Single and paired changes to a minibinder modelled against acyl-coenzyme A thioesterase THEM4

The starting design was a 74-residue, three-helix minibinder that lay mainly across proline-rich loops of the thioesterase THEM4, with one edge reaching the target's strands. All structures and effects of sequence changes described here were inferred by computation, and none was measured.

Target sequence: MSPQERGLRTLRAVSDDSAGSSAPARSHDPMCMACGPANPNSLGVSVWFEGERVHGEVRLDERHSGAPGYAHGGAIAAIMDDLLGQVLIPLDRPAVTATITVDFRGPALLGRTLTLEGWCEKIDGRKLHMRGEIRDGDALVAEARALFIHVDVSHWEASGQPLPESWQGWGGEVRDA

Starting binder sequence: SLEEDRRHNRGMLAEVEEIAERMPDLALASFQTMRDYYRRQLRIAEELGAPGSAQAAREQIAKLEAEVAEWERR

Backbone model:
Amino acid sequence: MSPQERGLRTLRAVSDDSAGSSAPARSHDPMCMACGPANPNSLGVSVWFEGERVHGEVRLDERHSGAPGYAHGGAIAAIMDDLLGQVLIPLDRPAVTATITVDFRGPALLGRTLTLEGWCEKIDGRKLHMRGEIRDGDALVAEARALFIHVDVSHWEASGQPLPESWQGWGGEVRDA
Amino acid sequence: SLEEDRRHNRGMLAEVEEIAERMPDLALASFQTMRDYYRRQLRIAEELGAPGSAQAAREQIAKLEAEVAEWERR
């Protein structure tokens, strides 16, 4: 079964309203370097949710080269950080990245549609232990483990920039903060 | 829902218009990027069997195609 057929069957199996609707994820930031819809330098990440698990895809090109025909490892790391940040949406928990470790398991080829999967493995108080995988078909390209720390959404007000309207009420208050 | 998507999409268009005013040398590229983003959203919505999301994406693509055409005339 091809990755596209596997993905399509999975998406079709999630149609129950009580399990949540499957739809493409709305953008969290129009200028995000990984998924920003308005950023011409965006890596072009697209994601959708299935419960609390995030799925996605990306196709990199010569602008993202790390070696001839290969994506830059830093681009893969940025994709992974964005993917794991998207998991915060179904968790309804604003958080910041404390640590991300990316293990490169196979070639990340330019021009290939890479598939993404991210989830929260464990929640321990304010600590969110995240996992992610990037595949080219059945081949594992990269995998990650990360620690995210739950924060109040006001955390981002320190920049002096207004927060997006869609962020209001996100996650509620952090009781132990 | 379709109406929540429409509201979100109107906001996204307003933000890219604001970005275009601040960084006009990137305006055409930003609108082209957003058009391509919504083309991907449409394909994904169709694969998911999400007709409301697909319709919202088609509406946004039409608006963005007009914006791209307008900016190309400049």

On the binder's first helix, E4 and D5 formed salt bridges with target R26, and H8 rested against the same arginine. Binder M12, E15, V16 and I19 covered target S27, P30, M31, P37 and A38. The second helix ran from target P40, past P37, to P24 and W48, making hydrogen bonds and a salt bridge along the way. The third helix met the target only through binder S53, at target P24. Each round altered the current lead, meaning the best design up to that point, and was compared with it.

Round 1 introduced E47F on the second helix, and predicted affinity for the variant went down sharply. Binder E47 had made no persistent contact with the target, yet with phenylalanine there the complex could not be modelled reliably. No lost contact explained this, although a large nonpolar ring may be hard to accommodate where a flexible, charged side chain had been.

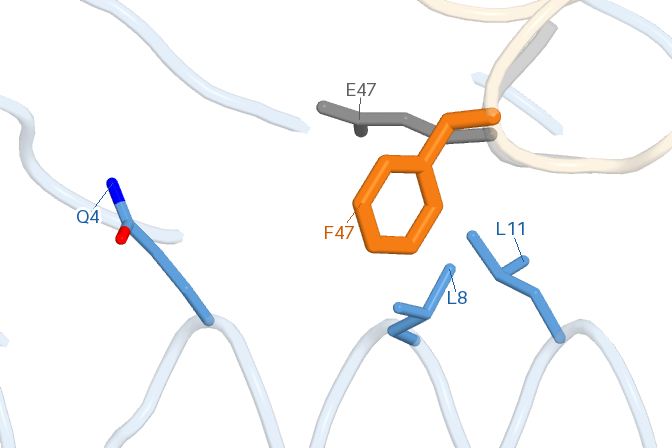
E47F overlaid on the earlier pose near target Q4, L8 and L11, with the old side chain gray, the new one orange and target residues blue. In every panel, a dashed line is a polar contact in that particular model; the discussion ignores those that don't recur across predictions.

As a result of R40Q, in round 2, much of the predicted affinity was lost. Binder R40, on the second helix, had lain against target G44 and hydrogen-bonded to target S46, whereas the variant had no dependable placement. Glutamine can also form hydrogen bonds, but it is shorter and uncharged, so it may have been unable to span the same gap.

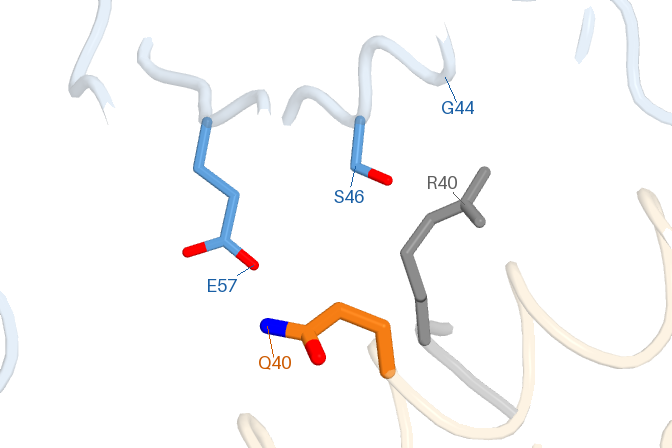
R40Q overlaid on the earlier pose, with target G44, S46 and E57.

Given R43T in round 3, the binder was expected to bind the target less well. This second-helix arginine had formed a salt bridge with target E57, while threonine made no lasting contact. Binder R40 also parted from target G44, and binder L48 from target W48. The long, positive side chain probably helped hold this edge of the helix against the target's strands.

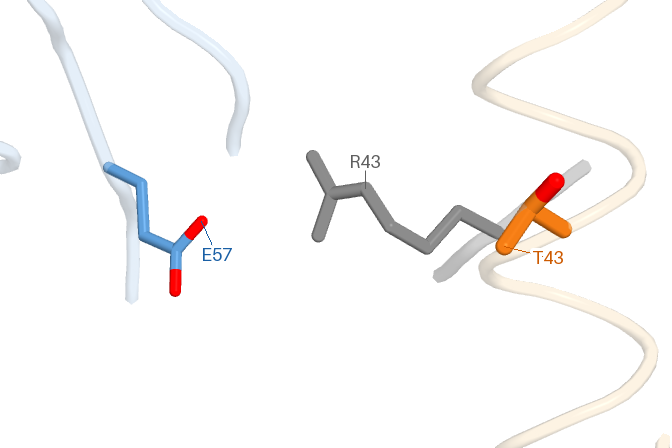
R43T, with target E57.

Round 4 made the first-helix change E17R, and predicted affinity went up. Neither side chain engaged the target, and the only new contact lay elsewhere, between binder Q41 and target P24. The charge reversal may have acted through the binder's own structure or through longer-range electrostatics, but the contacts did not settle the cause. E17R was carried forward in the current lead.

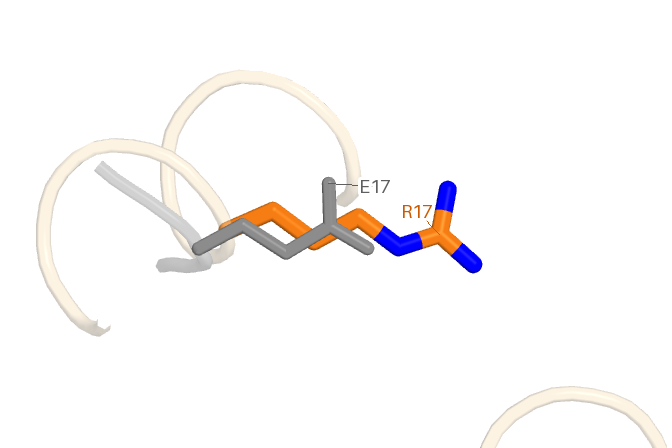
E17R, with no target residue near enough to be drawn.

With Q41F, in round 5, a large part of the modelled affinity was lost. Binder Q41, on the second helix, had rested on target P24 and hydrogen-bonded to the backbone of target A25. The variant could not be placed with confidence. Phenylalanine often sits well against proline, but it is bulkier than glutamine and cannot replace that hydrogen bond, and either difference could have been responsible.

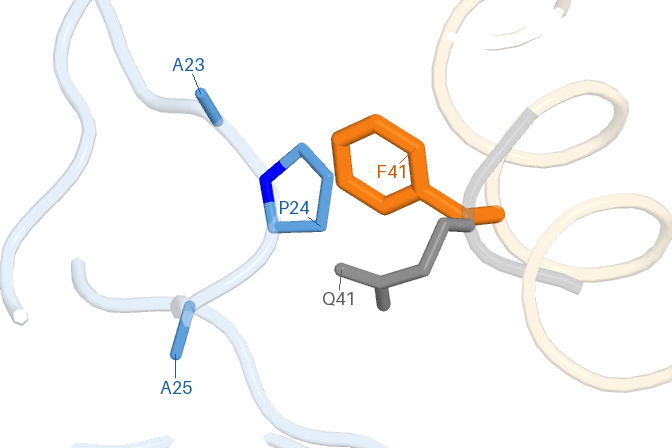
Q41F overlaid on the earlier pose, with target A23, P24 and A25.

Given E21R and S30M together in round 6, the binder was predicted to bind far more weakly. Binder E21, on the first helix, had no regular target partner, while S30, on the second, had touched target A38 and hydrogen-bonded to its backbone. No reliable arrangement emerged for the variant. Methionine cannot make the serine's hydrogen bond, but this round could not separate that difference from the charge reversal.

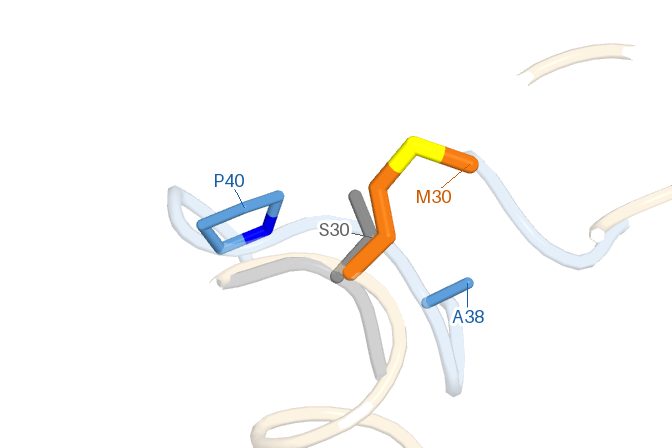
S30M overlaid on the earlier pose, with target A38 and P40.

Round 7 paired S30M with Q41F, and predicted affinity fell steeply. The pair removed the side chains that hydrogen-bonded to the backbone of target A38 and A25, and the binder's position was again uncertain. Because Q41F alone had been enough to cause such a fall, the result said little about methionine at binder position 30.

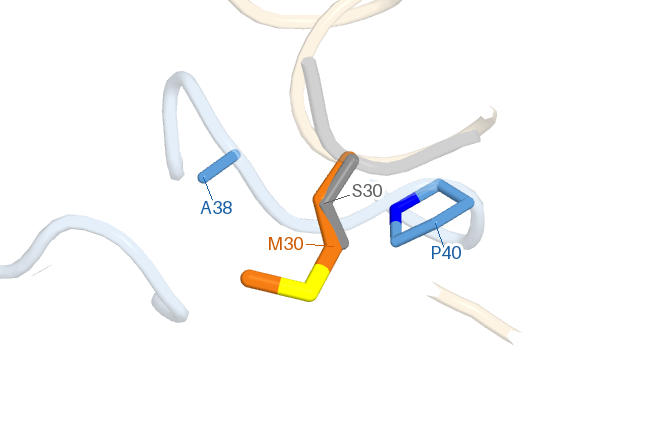
S30M in the round 7 variant, overlaid on the earlier pose with target A38 and P40.

As a result of E4D and L48E, in round 8, computed affinity was greatly reduced. On the first helix, the shorter aspartate did not keep the salt bridge that binder E4 had made with target R26. On the second, glutamate kept none of the contacts of binder L48 with target S22, A23 and W48. The binder shifted, and its contacts around target P30 and P37 to N39 were rearranged. Both shortening the acid and putting a charge on a largely nonpolar patch were plausible causes.

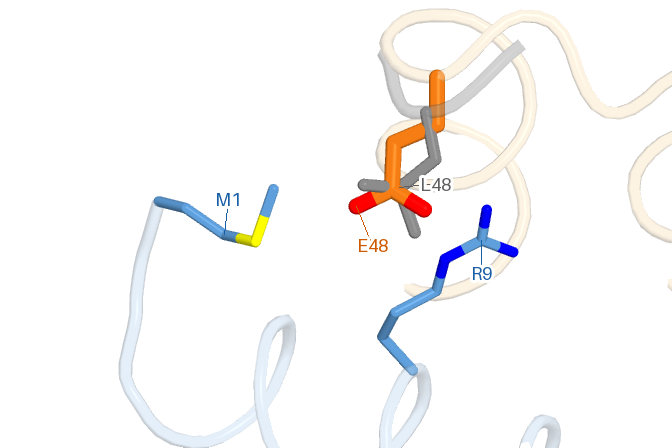
L48E, with the old binder overlaid on the new pose and target M1 and R9 drawn.

With Y37R and I44E on its second helix in round 9, the binder was expected to bind much less well. Binder Y37 had covered target P37, and binder I44 had lain against target P24 and W48. The variant gave no trustworthy model of the complex. Proline and tryptophan rings offer nonpolar surfaces that probably suited the original residues better than charged ones, though the two effects could not be told apart.

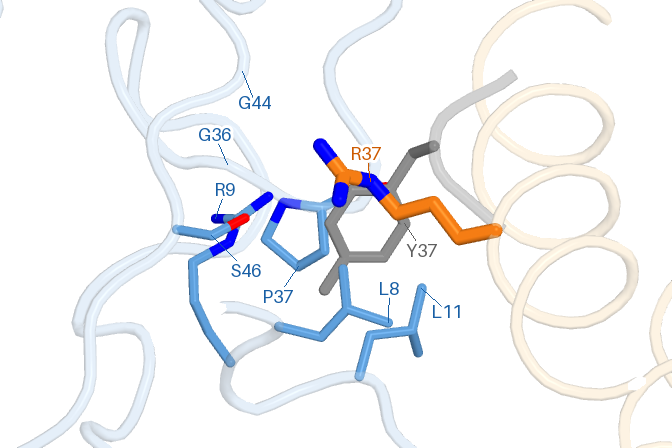
Y37R, with target residues including G36, P37, G44 and S46.

Round 10 combined M12F and A66G, and predicted affinity dropped markedly. On the first helix, F12 touched the same target residues as the methionine had, S27, P30 and P37, while position 66 on the third helix stayed clear of the target. The contacts therefore did not account for the drop. A rigid ring may have fitted less well than flexible methionine, or glycine may have destabilized its helix.

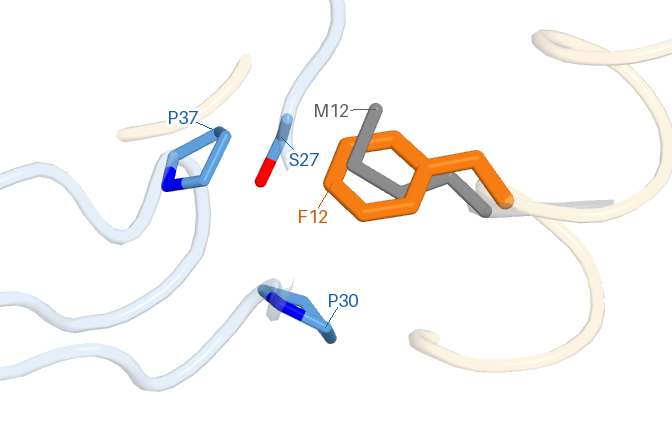
M12F, with target S27, P30 and P37.

Through S53V, in round 11, predicted affinity was lost. In the current lead this third-helix serine only grazed target A23 and P24. Valine made fuller contact with that proline, but binder R40 lost its contact with target G44. The branched side chain may have nudged the binder slightly out of position, so that closer packing at one spot did not benefit the whole interface.

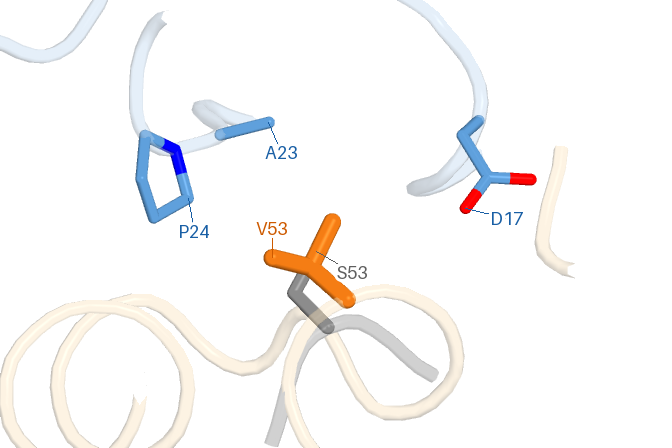
S53V, with target D17, A23 and P24.

Given M34E and A45G in round 12, the binder was predicted to bind more weakly. Both lay on the second helix. Binder E34 preserved the methionine's contact with target P37 and the hydrogen bond between their backbones, which does not require a particular side chain. Binder G45 only brushed target P24, where alanine had sat firmly. The missing methyl group, glycine's flexibility or the new charge beside a proline could each have contributed.

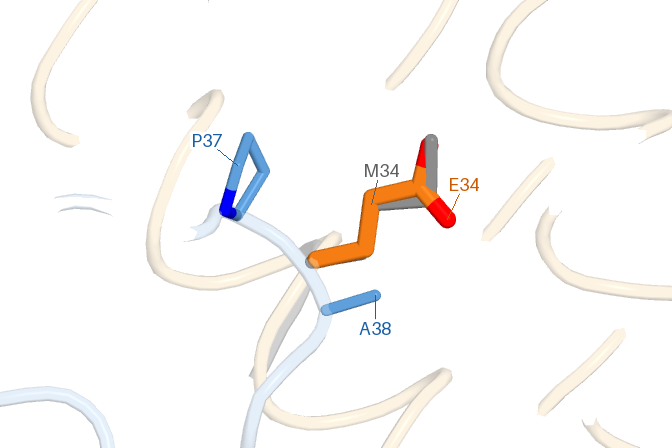
M34E, with target P37 and A38.

Round 13 made D5E and I19W on the first helix, and predicted affinity went down sharply. Binder D5 had formed a salt bridge with target R26, and binder I19 had rested against target M31. The variant could not be positioned reliably. Glutamate keeps the charge but adds length, and tryptophan is far larger than isoleucine, so either may have disturbed the fit.

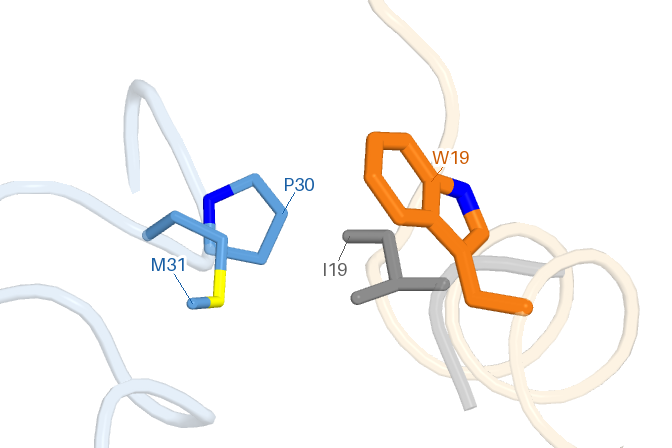
I19W overlaid on the earlier pose, with target P30 and M31.

As a result of Y37Q, in round 14, modelled affinity suffered a large loss. Binder Q37 still touched target P37 and added a hydrogen bond to target S46. Elsewhere, binder M34 gained contact with target A38, and binder R40 lost contact with target G44. The new hydrogen bond apparently could not replace a broad aromatic face against the proline, a reading consistent with round 9, which also removed the tyrosine.

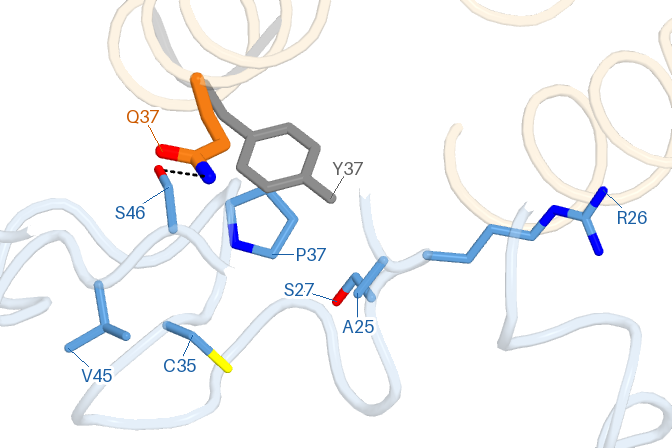
Y37Q, with target residues including A25, P37 and S46.

Given S30M and K63L in round 15, the binder was expected to bind the target better. Binder M30 gave up the serine's hydrogen bond and contact with target A38, and lay instead against target M31 and P40, a nonpolar surface suited to methionine. Binder V16 gained contact with target P30, while binder I19 left target M31. Binder L63, on the third helix, was away from the target but may have steadied the fold, so neither change could be credited alone. The serine's hydrogen bond was evidently dispensable here, suggesting that round 6 had owed its result to E21R or to that particular pairing. Both S30M and K63L joined the current lead.

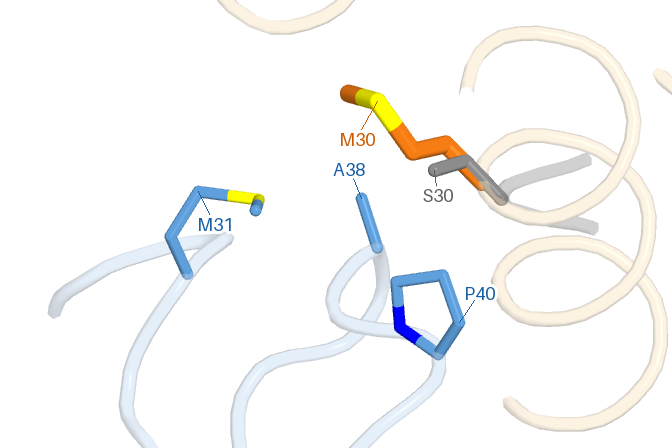
S30M, with target M31, A38 and P40.

Round 16 introduced R40Y and I44L, and predicted affinity went down. Binder Y40 kept a hydrogen bond to target S46 and also touched target Q4, E5 and L8. Binder L44 kept target P24 but exchanged target W48 for L11. The binder shifted, losing the salt bridge between its R43 and target E57 and bringing its E15 near the like-charged target D29. The new contacts near the target's N-terminus seemingly did not repay these disturbances, which could have stemmed from either change.

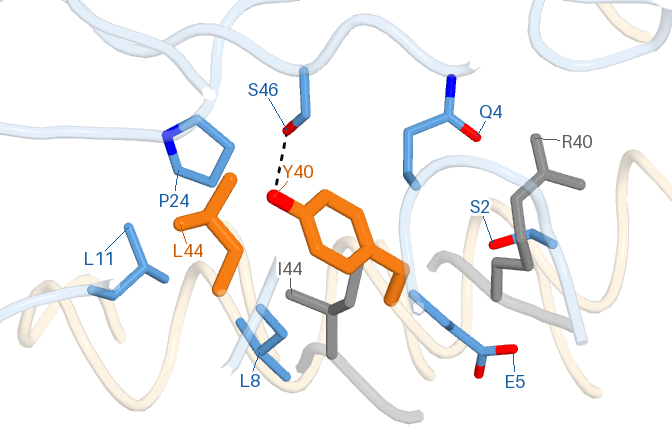
R40Y and I44L, with target residues including Q4, E5, L8, L11, P24 and S46.

With Q60T, in round 17, some computed affinity was lost. This third-helix position did not engage the target in either form, but binder M12 lost its contact with target P37. Threonine is less favorable in helices than glutamine and may have subtly altered the bundle, although the contacts offered no direct explanation.

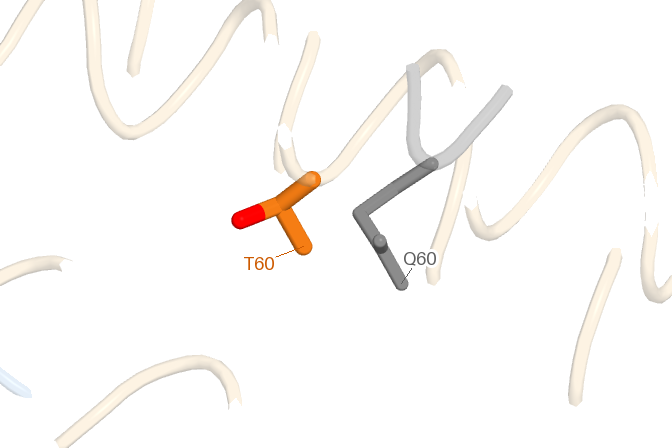
Q60T, with no target residue near enough to be drawn.

Given M23R in round 18, the binder was predicted to bind more tightly. Binder M23, in the loop after the first helix, had only skimmed target M31, and arginine made no sustained target contact. Binder I19, however, regained target M31, and binder M30 added contact with target A38. Replacing a marginal nonpolar residue with one suited to solvent may have let these neighbors settle more closely. M23R was kept.

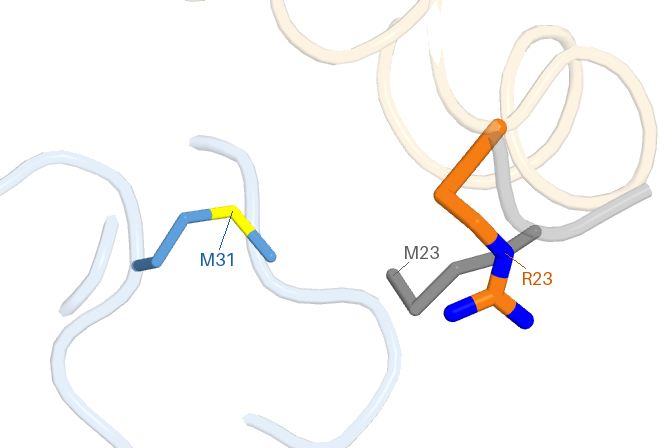
M23R, with target M31.

The round 18 design was the best overall, carrying E17R, M23R, S30M and K63L. Its interface was modelled with confidence, and its predicted affinity was far higher than that of the starting design. Of the four new residues, only M30 was in steady contact with the target.

Final binder sequence: SLEEDRRHNRGMLAEVREIAERRPDLALAMFQTMRDYYRRQLRIAEELGAPGSAQAAREQIALLEAEVAEWERR

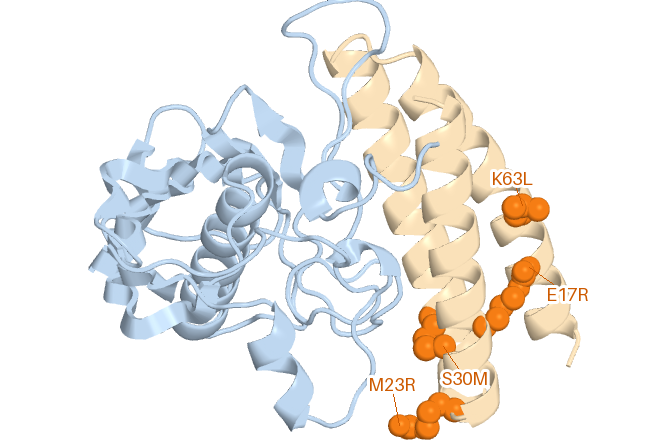
The final complex, with the target pale blue, the binder pale orange and side chains that differ from the starting design as orange spheres.

Taken together, the predictions favored a binder that covered the target's prolines with well-fitted, mostly nonpolar side chains. These were aromatic Y37 and flexible M12 and M34 at target P37, M30 between target M31, A38 and P40, and I44, A45 and L48 over target A23, P24 and W48. They also favored polar groups of suitable reach: binder Q41 for the backbone of target A25, R40 for target S46, R43 for target E57, and the acids E4 and D5 for target R26. Support was most direct for Y37, R40, Q41 and R43, each of which was changed alone, while the other preferences rested on paired changes.

The predictions argued against shortening the interface arginines, putting phenylalanine at binder position 41 or 47, valine at 53 or threonine at 60, and, less certainly, placing charges on the nonpolar patches or glycine in the helices. They favored arginine at binder positions 17 and 23, outside the contact surface, and a preserved overall fit over extra contacts gained at its expense.